Designing a minibinder against a bacterial KTSC domain

The site on this bacterial KTSC domain-containing protein posed a mixed chemical problem. Aromatic and aliphatic side chains lay beside serines, amides and charged groups, so a binder had to cover nonpolar surface while replacing the hydrogen bonds that polar groups lose when water is displaced.

Target sequence: MTPYRNLAGNSGVSAFEIRDDSIEVRFANGVTYLYDYGTPGRAHVEQMKRHARAGRGLSSYISQERPPYAAKSDH

Starting 73-residue minibinder: MSEERKEQLRNMAKGIVQENIENYPEKSYEEIKSSLKLFFDKMLEDSEEEKEVIDSAYPEMREMHDAWKRANS

A model of the two together, with the target as the first chain:
Amino acid sequence: MTPYRNLAGNSGVSAFEIRDDSIEVRFANGVTYLYDYGTPGRAHVEQMKRHARAGRGLSSYISQERPPYAAKSDH
Amino acid sequence: MSEERKEQLRNMAKGIVQENIENYPEKSYEEIKSSLKLFFDKMLEDSEEEKEVIDSAYPEMREMHDAWKRANS
């Protein structure tokens, strides 16, 4: 996974993995969530990719927009 | 849990709140807090101790919200 830069400070997101039609987001507790075009859908996934690449806004997007995840990986 | 780890958890929670305040300035504190409880549950272990540590930071997080709103009104 790619380390999340956390340019806005301590955000609780540690890493992400971008694929053509998905993004995985790993949180500080080690749990990883998959978001794909099936769930929550393309609009959410593409916006999350923009935040992940920018290194800011991903945590606040997830917490406030509440995109449903397609899969959860317990560490 | 060590006092050092407790402080790390509080600082993380405050950082998340600050980002939410800055990115969603139109939302009320109650709206932000409600969403954050669900988010914290998602990223925390099912530890009562971790939940209590985060809960102890909510009064400070409210003060952060109010201070930011005053500075940006």

All structures here were computed, and each binding outcome came from a model's assessment of the predicted interface rather than from a measurement.

In the starting design, the first baseline, binder helix 1 ran past the target's Gly12, Gly57 and Ser60, while helix 2 covered the target's Phe27 and Ile62. Changes, always in the binder, were carried forward only when a variant beat the baseline.

Tyr24Phe with Glu45Ala, both in loops, was predicted to bind worse. Without its hydroxyl, residue 24 still touched target Gln64 but lost a hydrogen bond to Glu65 and contact with Ser60. Glu45 had only grazed the target, making the tyrosine the likelier loss.

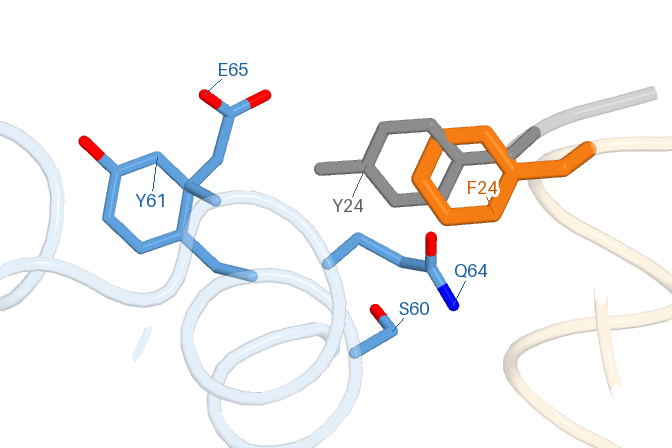
Tyr24Phe near target Ser60, Gln64 and Glu65, with the old side chain gray, the new one orange and target residues blue. Here and below, any dashes link polar atoms that lie close in one sampled model; a bond that most other predictions lack is treated as absent in the text.

Asn20Gln with Phe39Asn was a far poorer predicted binder. Asn20, in helix 1, had hydrogen-bonded to target Ser63 and Gln64, and Phe39, in helix 2, had rested against target Phe27, Ile62 and Ser63. The variant could not be placed reliably, but a small amide probably covered that largely nonpolar patch poorly.

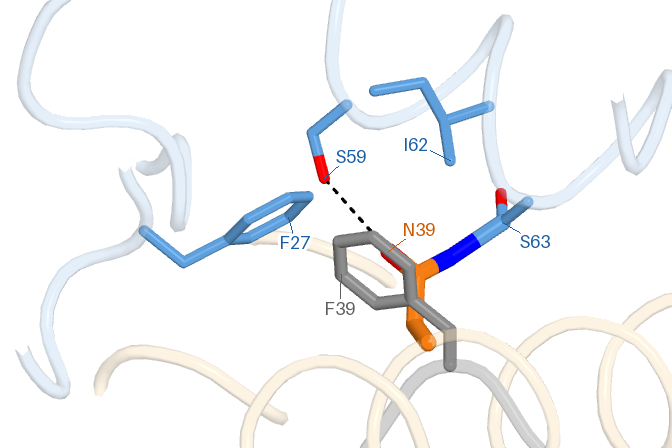
Phe39Asn beside target Phe27, Ile62 and Ser63.

Ile32His with Met43Ser, both in helix 2, underperformed in silico. Met43 had lain against target Gly12 and Phe27, whereas Ile32 only brushed target Gln64. The new arrangement was uncertain, though serine lacks methionine's nonpolar reach.

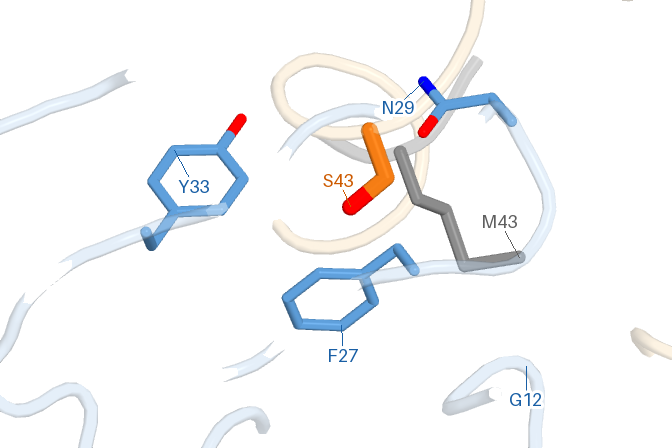
Met43Ser overlaid on the baseline pose, near target Gly12, Phe27 and Asn29.

Asn11Val with Glu19His, both in helix 1, was predicted to weaken binding. Asn11 had been marginal, but Glu19 had hydrogen-bonded to the backbone of target Gly57. Histidine may have replaced that carboxylate poorly, although no dependable structure showed this.

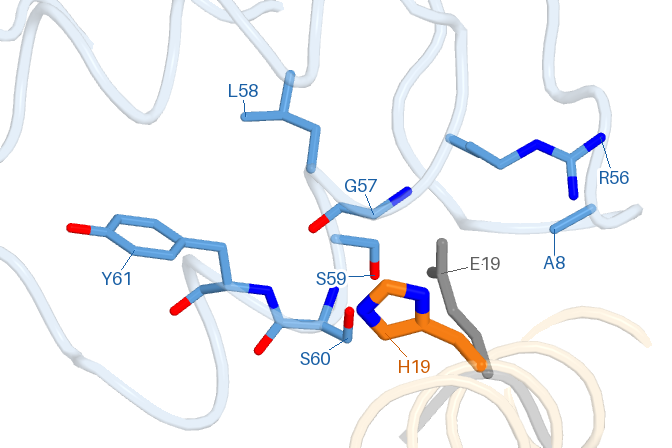
Glu19His overlaid on the baseline pose, near target Gly57 and Ser60.

Asn20Met with Ala57Val was predicted to bind far worse. The binder's Ala57, in helix 3, had no lasting target contact. With the geometry unresolved, suspicion fell on methionine, which cannot reproduce the amide's hydrogen bonds.

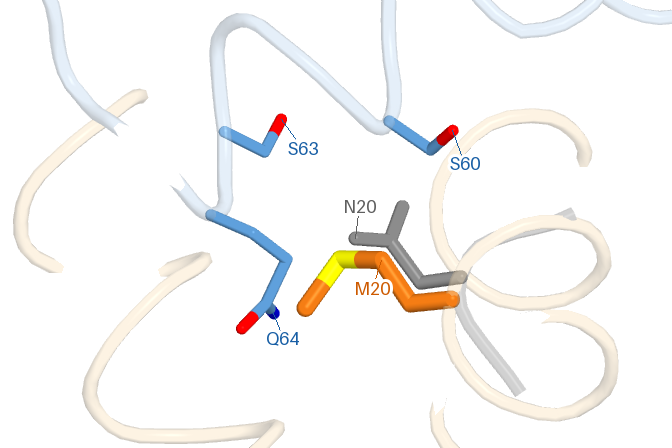
Asn20Met beside target Ser60, Ser63 and Gln64.

Ser35Thr with Phe39Tyr, both in helix 2, was predicted to be harmful. Ser35 had hydrogen-bonded to target Gln64, and Phe39 had covered the nonpolar patch. The new contacts were uncertain, but threonine's extra methyl may have crowded that bond, or tyrosine's hydroxyl may have been costly to bury.

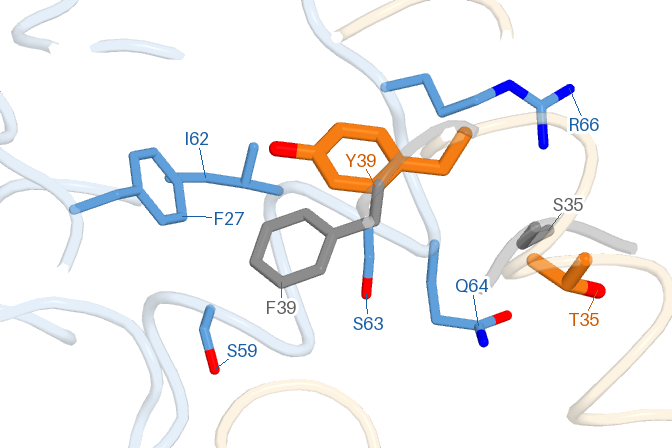
Phe39Tyr and Ser35Thr near target Phe27, Ile62 and Gln64.

Asn20Tyr with Glu45Ala gave a poorer predicted binder. Its placement was unclear, but a bulky ring plausibly fitted badly where asparagine had nestled against the target's Ser60 and Gln64.

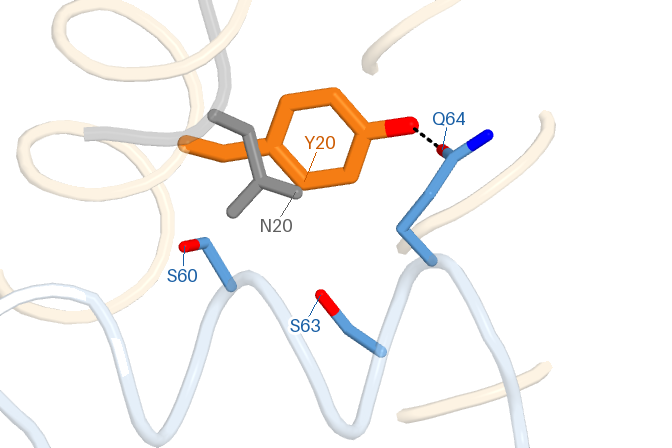
Asn20Tyr beside target Ser60, Ser63 and Gln64.

The variant carrying Met12Tyr and Lys42Thr underperformed in silico. Met12, in helix 1, had touched target Gly12 and Ala28, while Lys42, in helix 2, had lain along target Tyr33 and Tyr69. No trustworthy complex emerged. Both changes replaced a flexible, unbranched side chain, so either could have spoiled the fit.

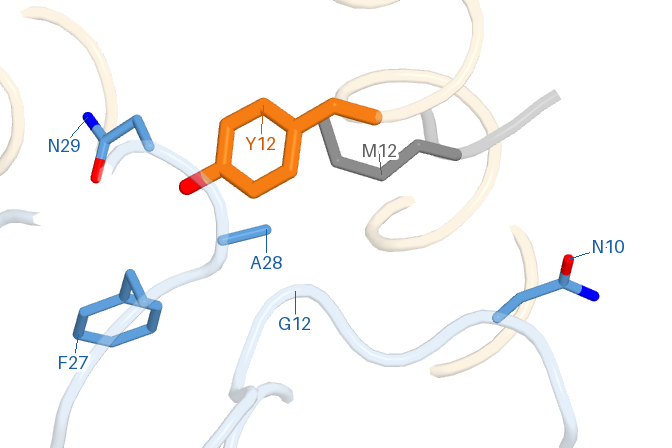
Met12Tyr near target Gly12, Ala28 and Asn29.

Ile16Leu with Leu44Phe was predicted to bind worse. In helix 1, residue 16 traded its contacts with target Ser11 and Gly12 for one with Ser59. In helix 2, Phe44 settled against target Asn29, which leucine had hardly reached. Leucine and isoleucine differ only in branching, so shape may have mattered at position 16, though the two changes were not separated.

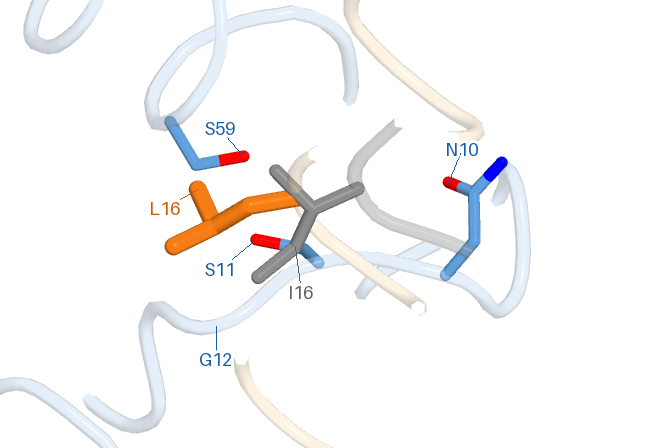
Ile16Leu among target Ser11, Gly12 and Ser59.

Together, Asn20Met and Lys42Ile were predicted to weaken binding. The amide that had bonded to target Ser63 and Gln64 was gone again, as was the long chain lying against the target's tyrosines. Either loss could have been responsible, and the modelled pose was too doubtful to decide.

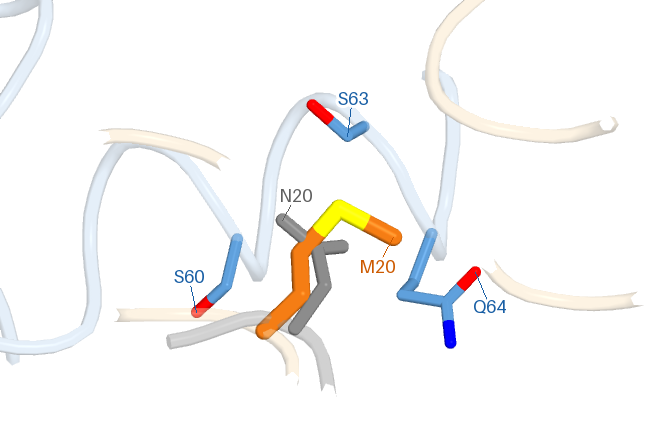
Asn20Met with target Ser60, Ser63 and Gln64.

Asn20Arg with Tyr24Phe was a poorer predicted binder. Both original residues had touched target Ser60 and Gln64, and their replacements could not be located with confidence. Arginine can donate hydrogen bonds but was probably too long for asparagine's place, while phenylalanine had no hydroxyl to offer target Glu65.

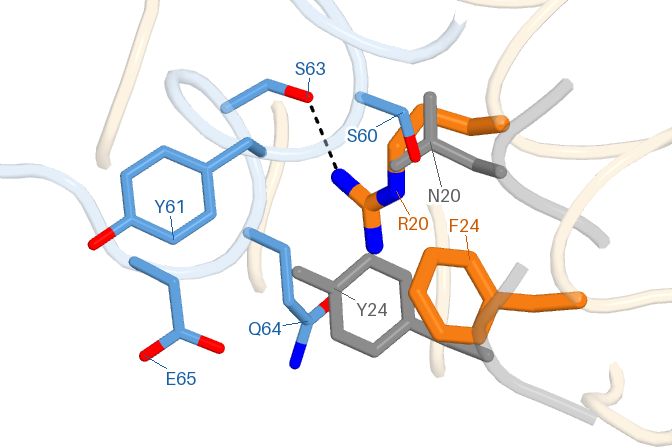
Asn20Arg and Tyr24Phe near target Ser60, Gln64 and Glu65.

Ile32Ser with Phe39Ala underperformed badly in silico. Although the structure was unreliable, a methyl group could hardly have filled the space the ring had occupied against target Phe27 and Ile62. Serine may also have destabilized helix 2.

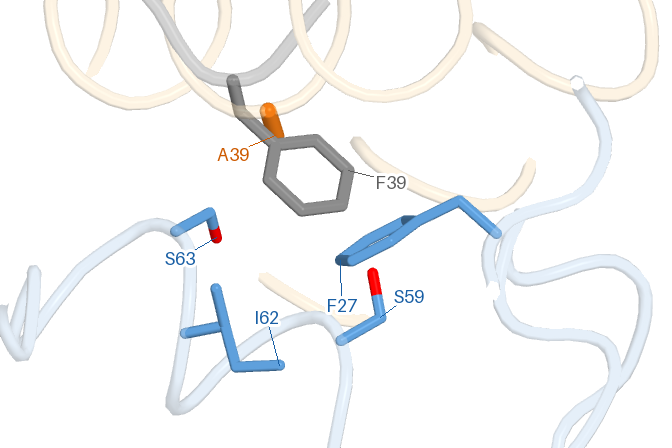
Phe39Ala overlaid on the baseline pose, beside target Phe27, Ile62 and Ser63.

Glu19Leu with Met43Gln was predicted to be very harmful. One change put a hydrocarbon where a carboxylate had bonded to target Gly57, and the other put an amide where methionine had covered target Phe27. Both looked like polarity mismatches, though no firm pose confirmed either.

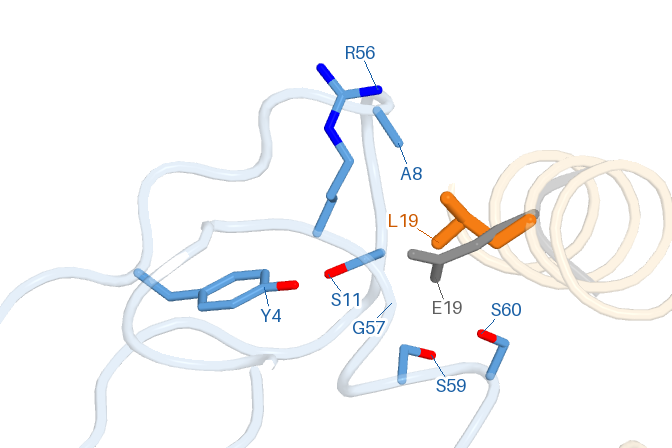
Glu19Leu overlaid on the baseline pose, near target Gly57, Ser59 and Ser60.

Glu7Gln with Glu19Asp, both in helix 1, was predicted to bind far better and became the baseline. Asp19 gave up the hydrogen bond to target Gly57 but formed new ones to Ser59 and to both the side chain and backbone of Ser60, while also touching Ser11. The shorter side chain apparently held the same charge at a better distance from the serines. Residue 7 made no persistent target contact in either form, so Asp19 was the likelier cause. Elsewhere, binder Asn11 and Lys42 gained backbone hydrogen bonds to target Asn10 and Lys72, respectively, and binder Asn23 lost its bond to target Ser60.

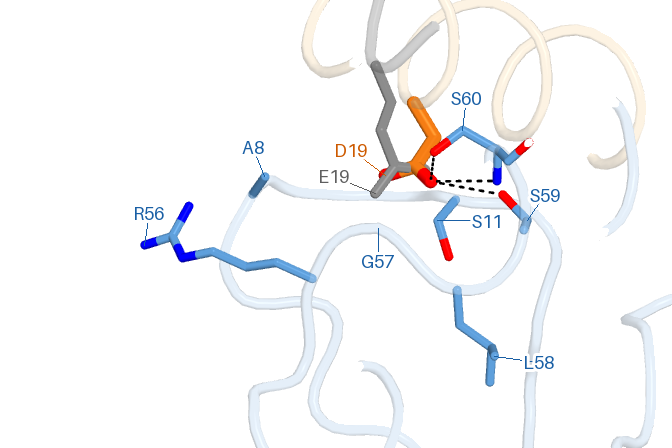
Glu19Asp among target Ser11, Gly57, Ser59 and Ser60.

On this baseline, Leu38Glu with Met43Leu, both in helix 2, was predicted to bind worse. Glu38 formed a salt bridge with target Arg66, which leucine had simply leaned on. Leu43 kept methionine's contacts with target Phe27 and Val31 and added Tyr33, but lost a backbone hydrogen bond to target Lys72. These contacts did not clearly explain the result, though a salt bridge does not always repay the cost of stripping water from its charges.

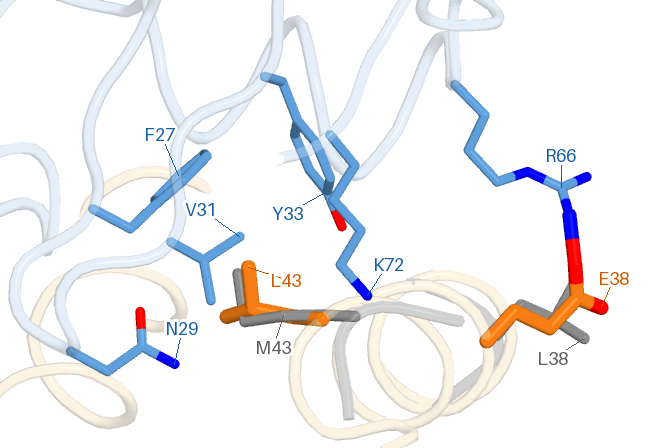
Met43Leu and Leu38Glu near target Phe27, Val31, Arg66 and Lys72.

Gln8Leu with Asn23Asp, both in helix 1, outperformed the baseline in silico, and both changes were carried forward. Asn23 had only skimmed the surface, whereas Asp23 formed a salt bridge with target Arg56 and a hydrogen bond to Ser60. Residue 8 exchanged a hydrogen bond to the backbone of target Ala28 for packing against Asn29. Adding charge beside an arginine without adding bulk plausibly helped, but Leu8 may have contributed too.

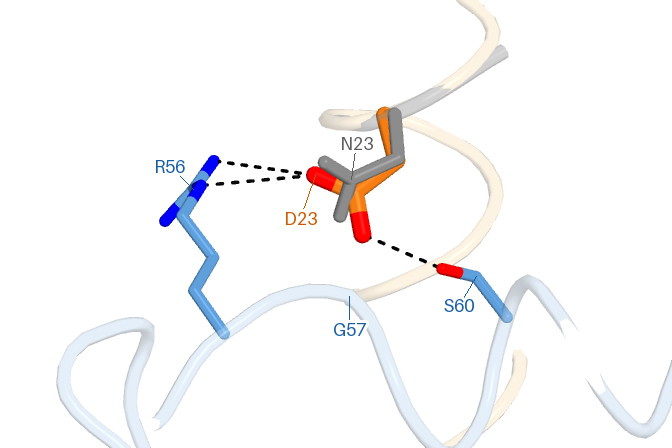
Asn23Asp near target Arg56, Gly57 and Ser60.

Ile16Gln with Phe39Tyr was a far poorer predicted binder than the new baseline. Gln16 hydrogen-bonded to target Ser59 but abandoned isoleucine's contacts with target Gly12 and Phe27. Tyr39 stayed on the nonpolar patch but no longer touched target Arg66. Binder Arg5, Leu8 and Met12 also lost contacts, suggesting that extra polarity near the patch had unsettled helix 1.

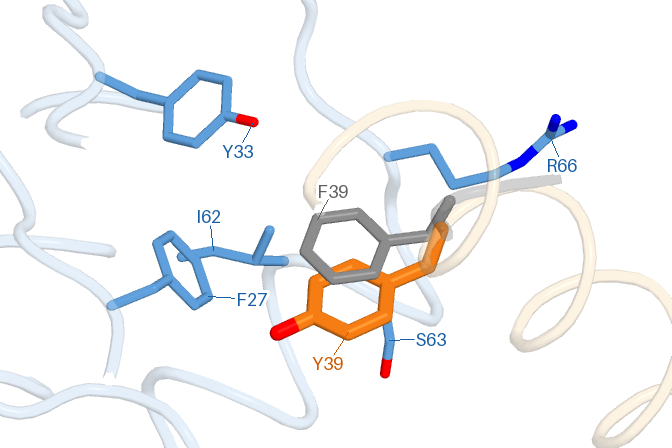
Phe39Tyr beside target Phe27, Ile62, Ser63 and Arg66.

Ile32His with Leu44Ser was predicted to weaken binding greatly. Residue 32 lost a backbone hydrogen bond to target Gln64, residue 44 lost its faint contact with target Asn29, and the bridge from binder Asp23 to target Arg56 disappeared. So large an effect from peripheral positions suggested that these nonpolar side chains supported the binder's own fold.

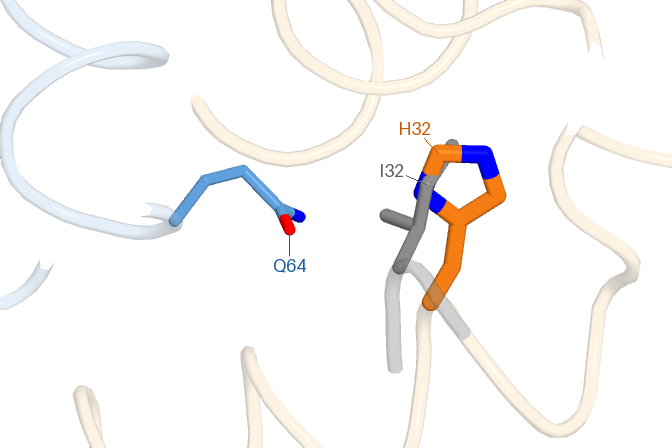
Ile32His beside target Gln64.

Asp23Gln with Ile32Tyr was predicted to be harmful. Neutral Gln23 lay against target Gly57 and Ser60 but kept neither the salt bridge to Arg56 nor the hydrogen bond to Ser60. Tyr32 lost the backbone bond to target Gln64. The result was consistent with a useful charge at position 23, without isolating it.

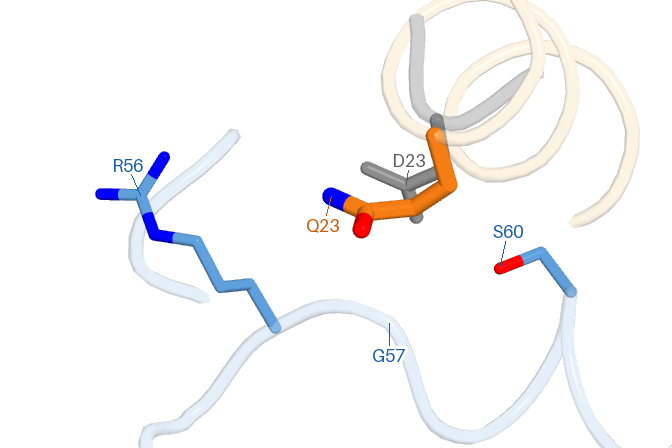
Asp23Gln near target Arg56, Gly57 and Ser60.

The best design overall carried Glu7Gln, Gln8Leu, Glu19Asp and Asn23Asp, and was predicted to bind far better than the start, with a confidently modelled interface.

Final sequence: MSEERKQLLRNMAKGIVQDNIEDYPEKSYEEIKSSLKLFFDKMLEDSEEEKEVIDSAYPEMREMHDAWKRANS

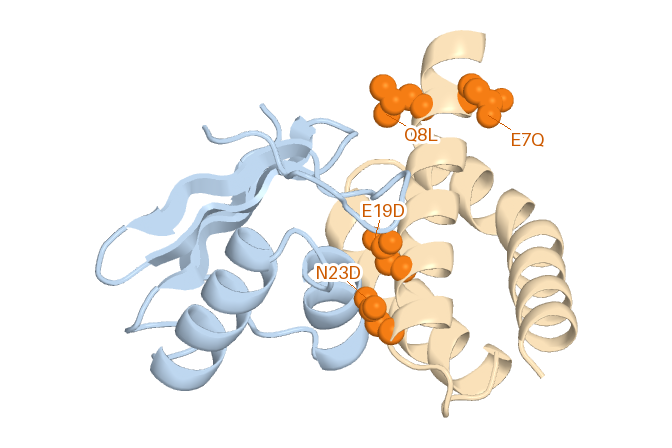
The whole final complex, with the target pale blue, the binder pale orange and the side chains that differ from the start as orange spheres.

The predictions favored a binder that matched each part of the site. On the nonpolar side, binder Met12, Ile16, Phe39 and Met43 together covered target Gly12, Phe27, Val31 and Ile62. On the polar side, short side chains fared best: Asp19 for target Ser11 and Ser59, Asn20 for target Ser63 and Gln64, and Asp23 for target Arg56 and Ser60. Binder Tyr24, Lys27 and Ser35 added further contacts around target Gln64.

Because changes came in pairs, the lessons for single positions remained inferences. With that limit, the predictions argued against larger residues at position 20, loss of the acid at 19 or 23, a smaller or hydroxylated residue at 39, and polar replacements at 16 or 43. They also favored keeping Ile32, Leu38 and Leu44, and gave no reason to trust a change merely because it looked conservative or added a contact.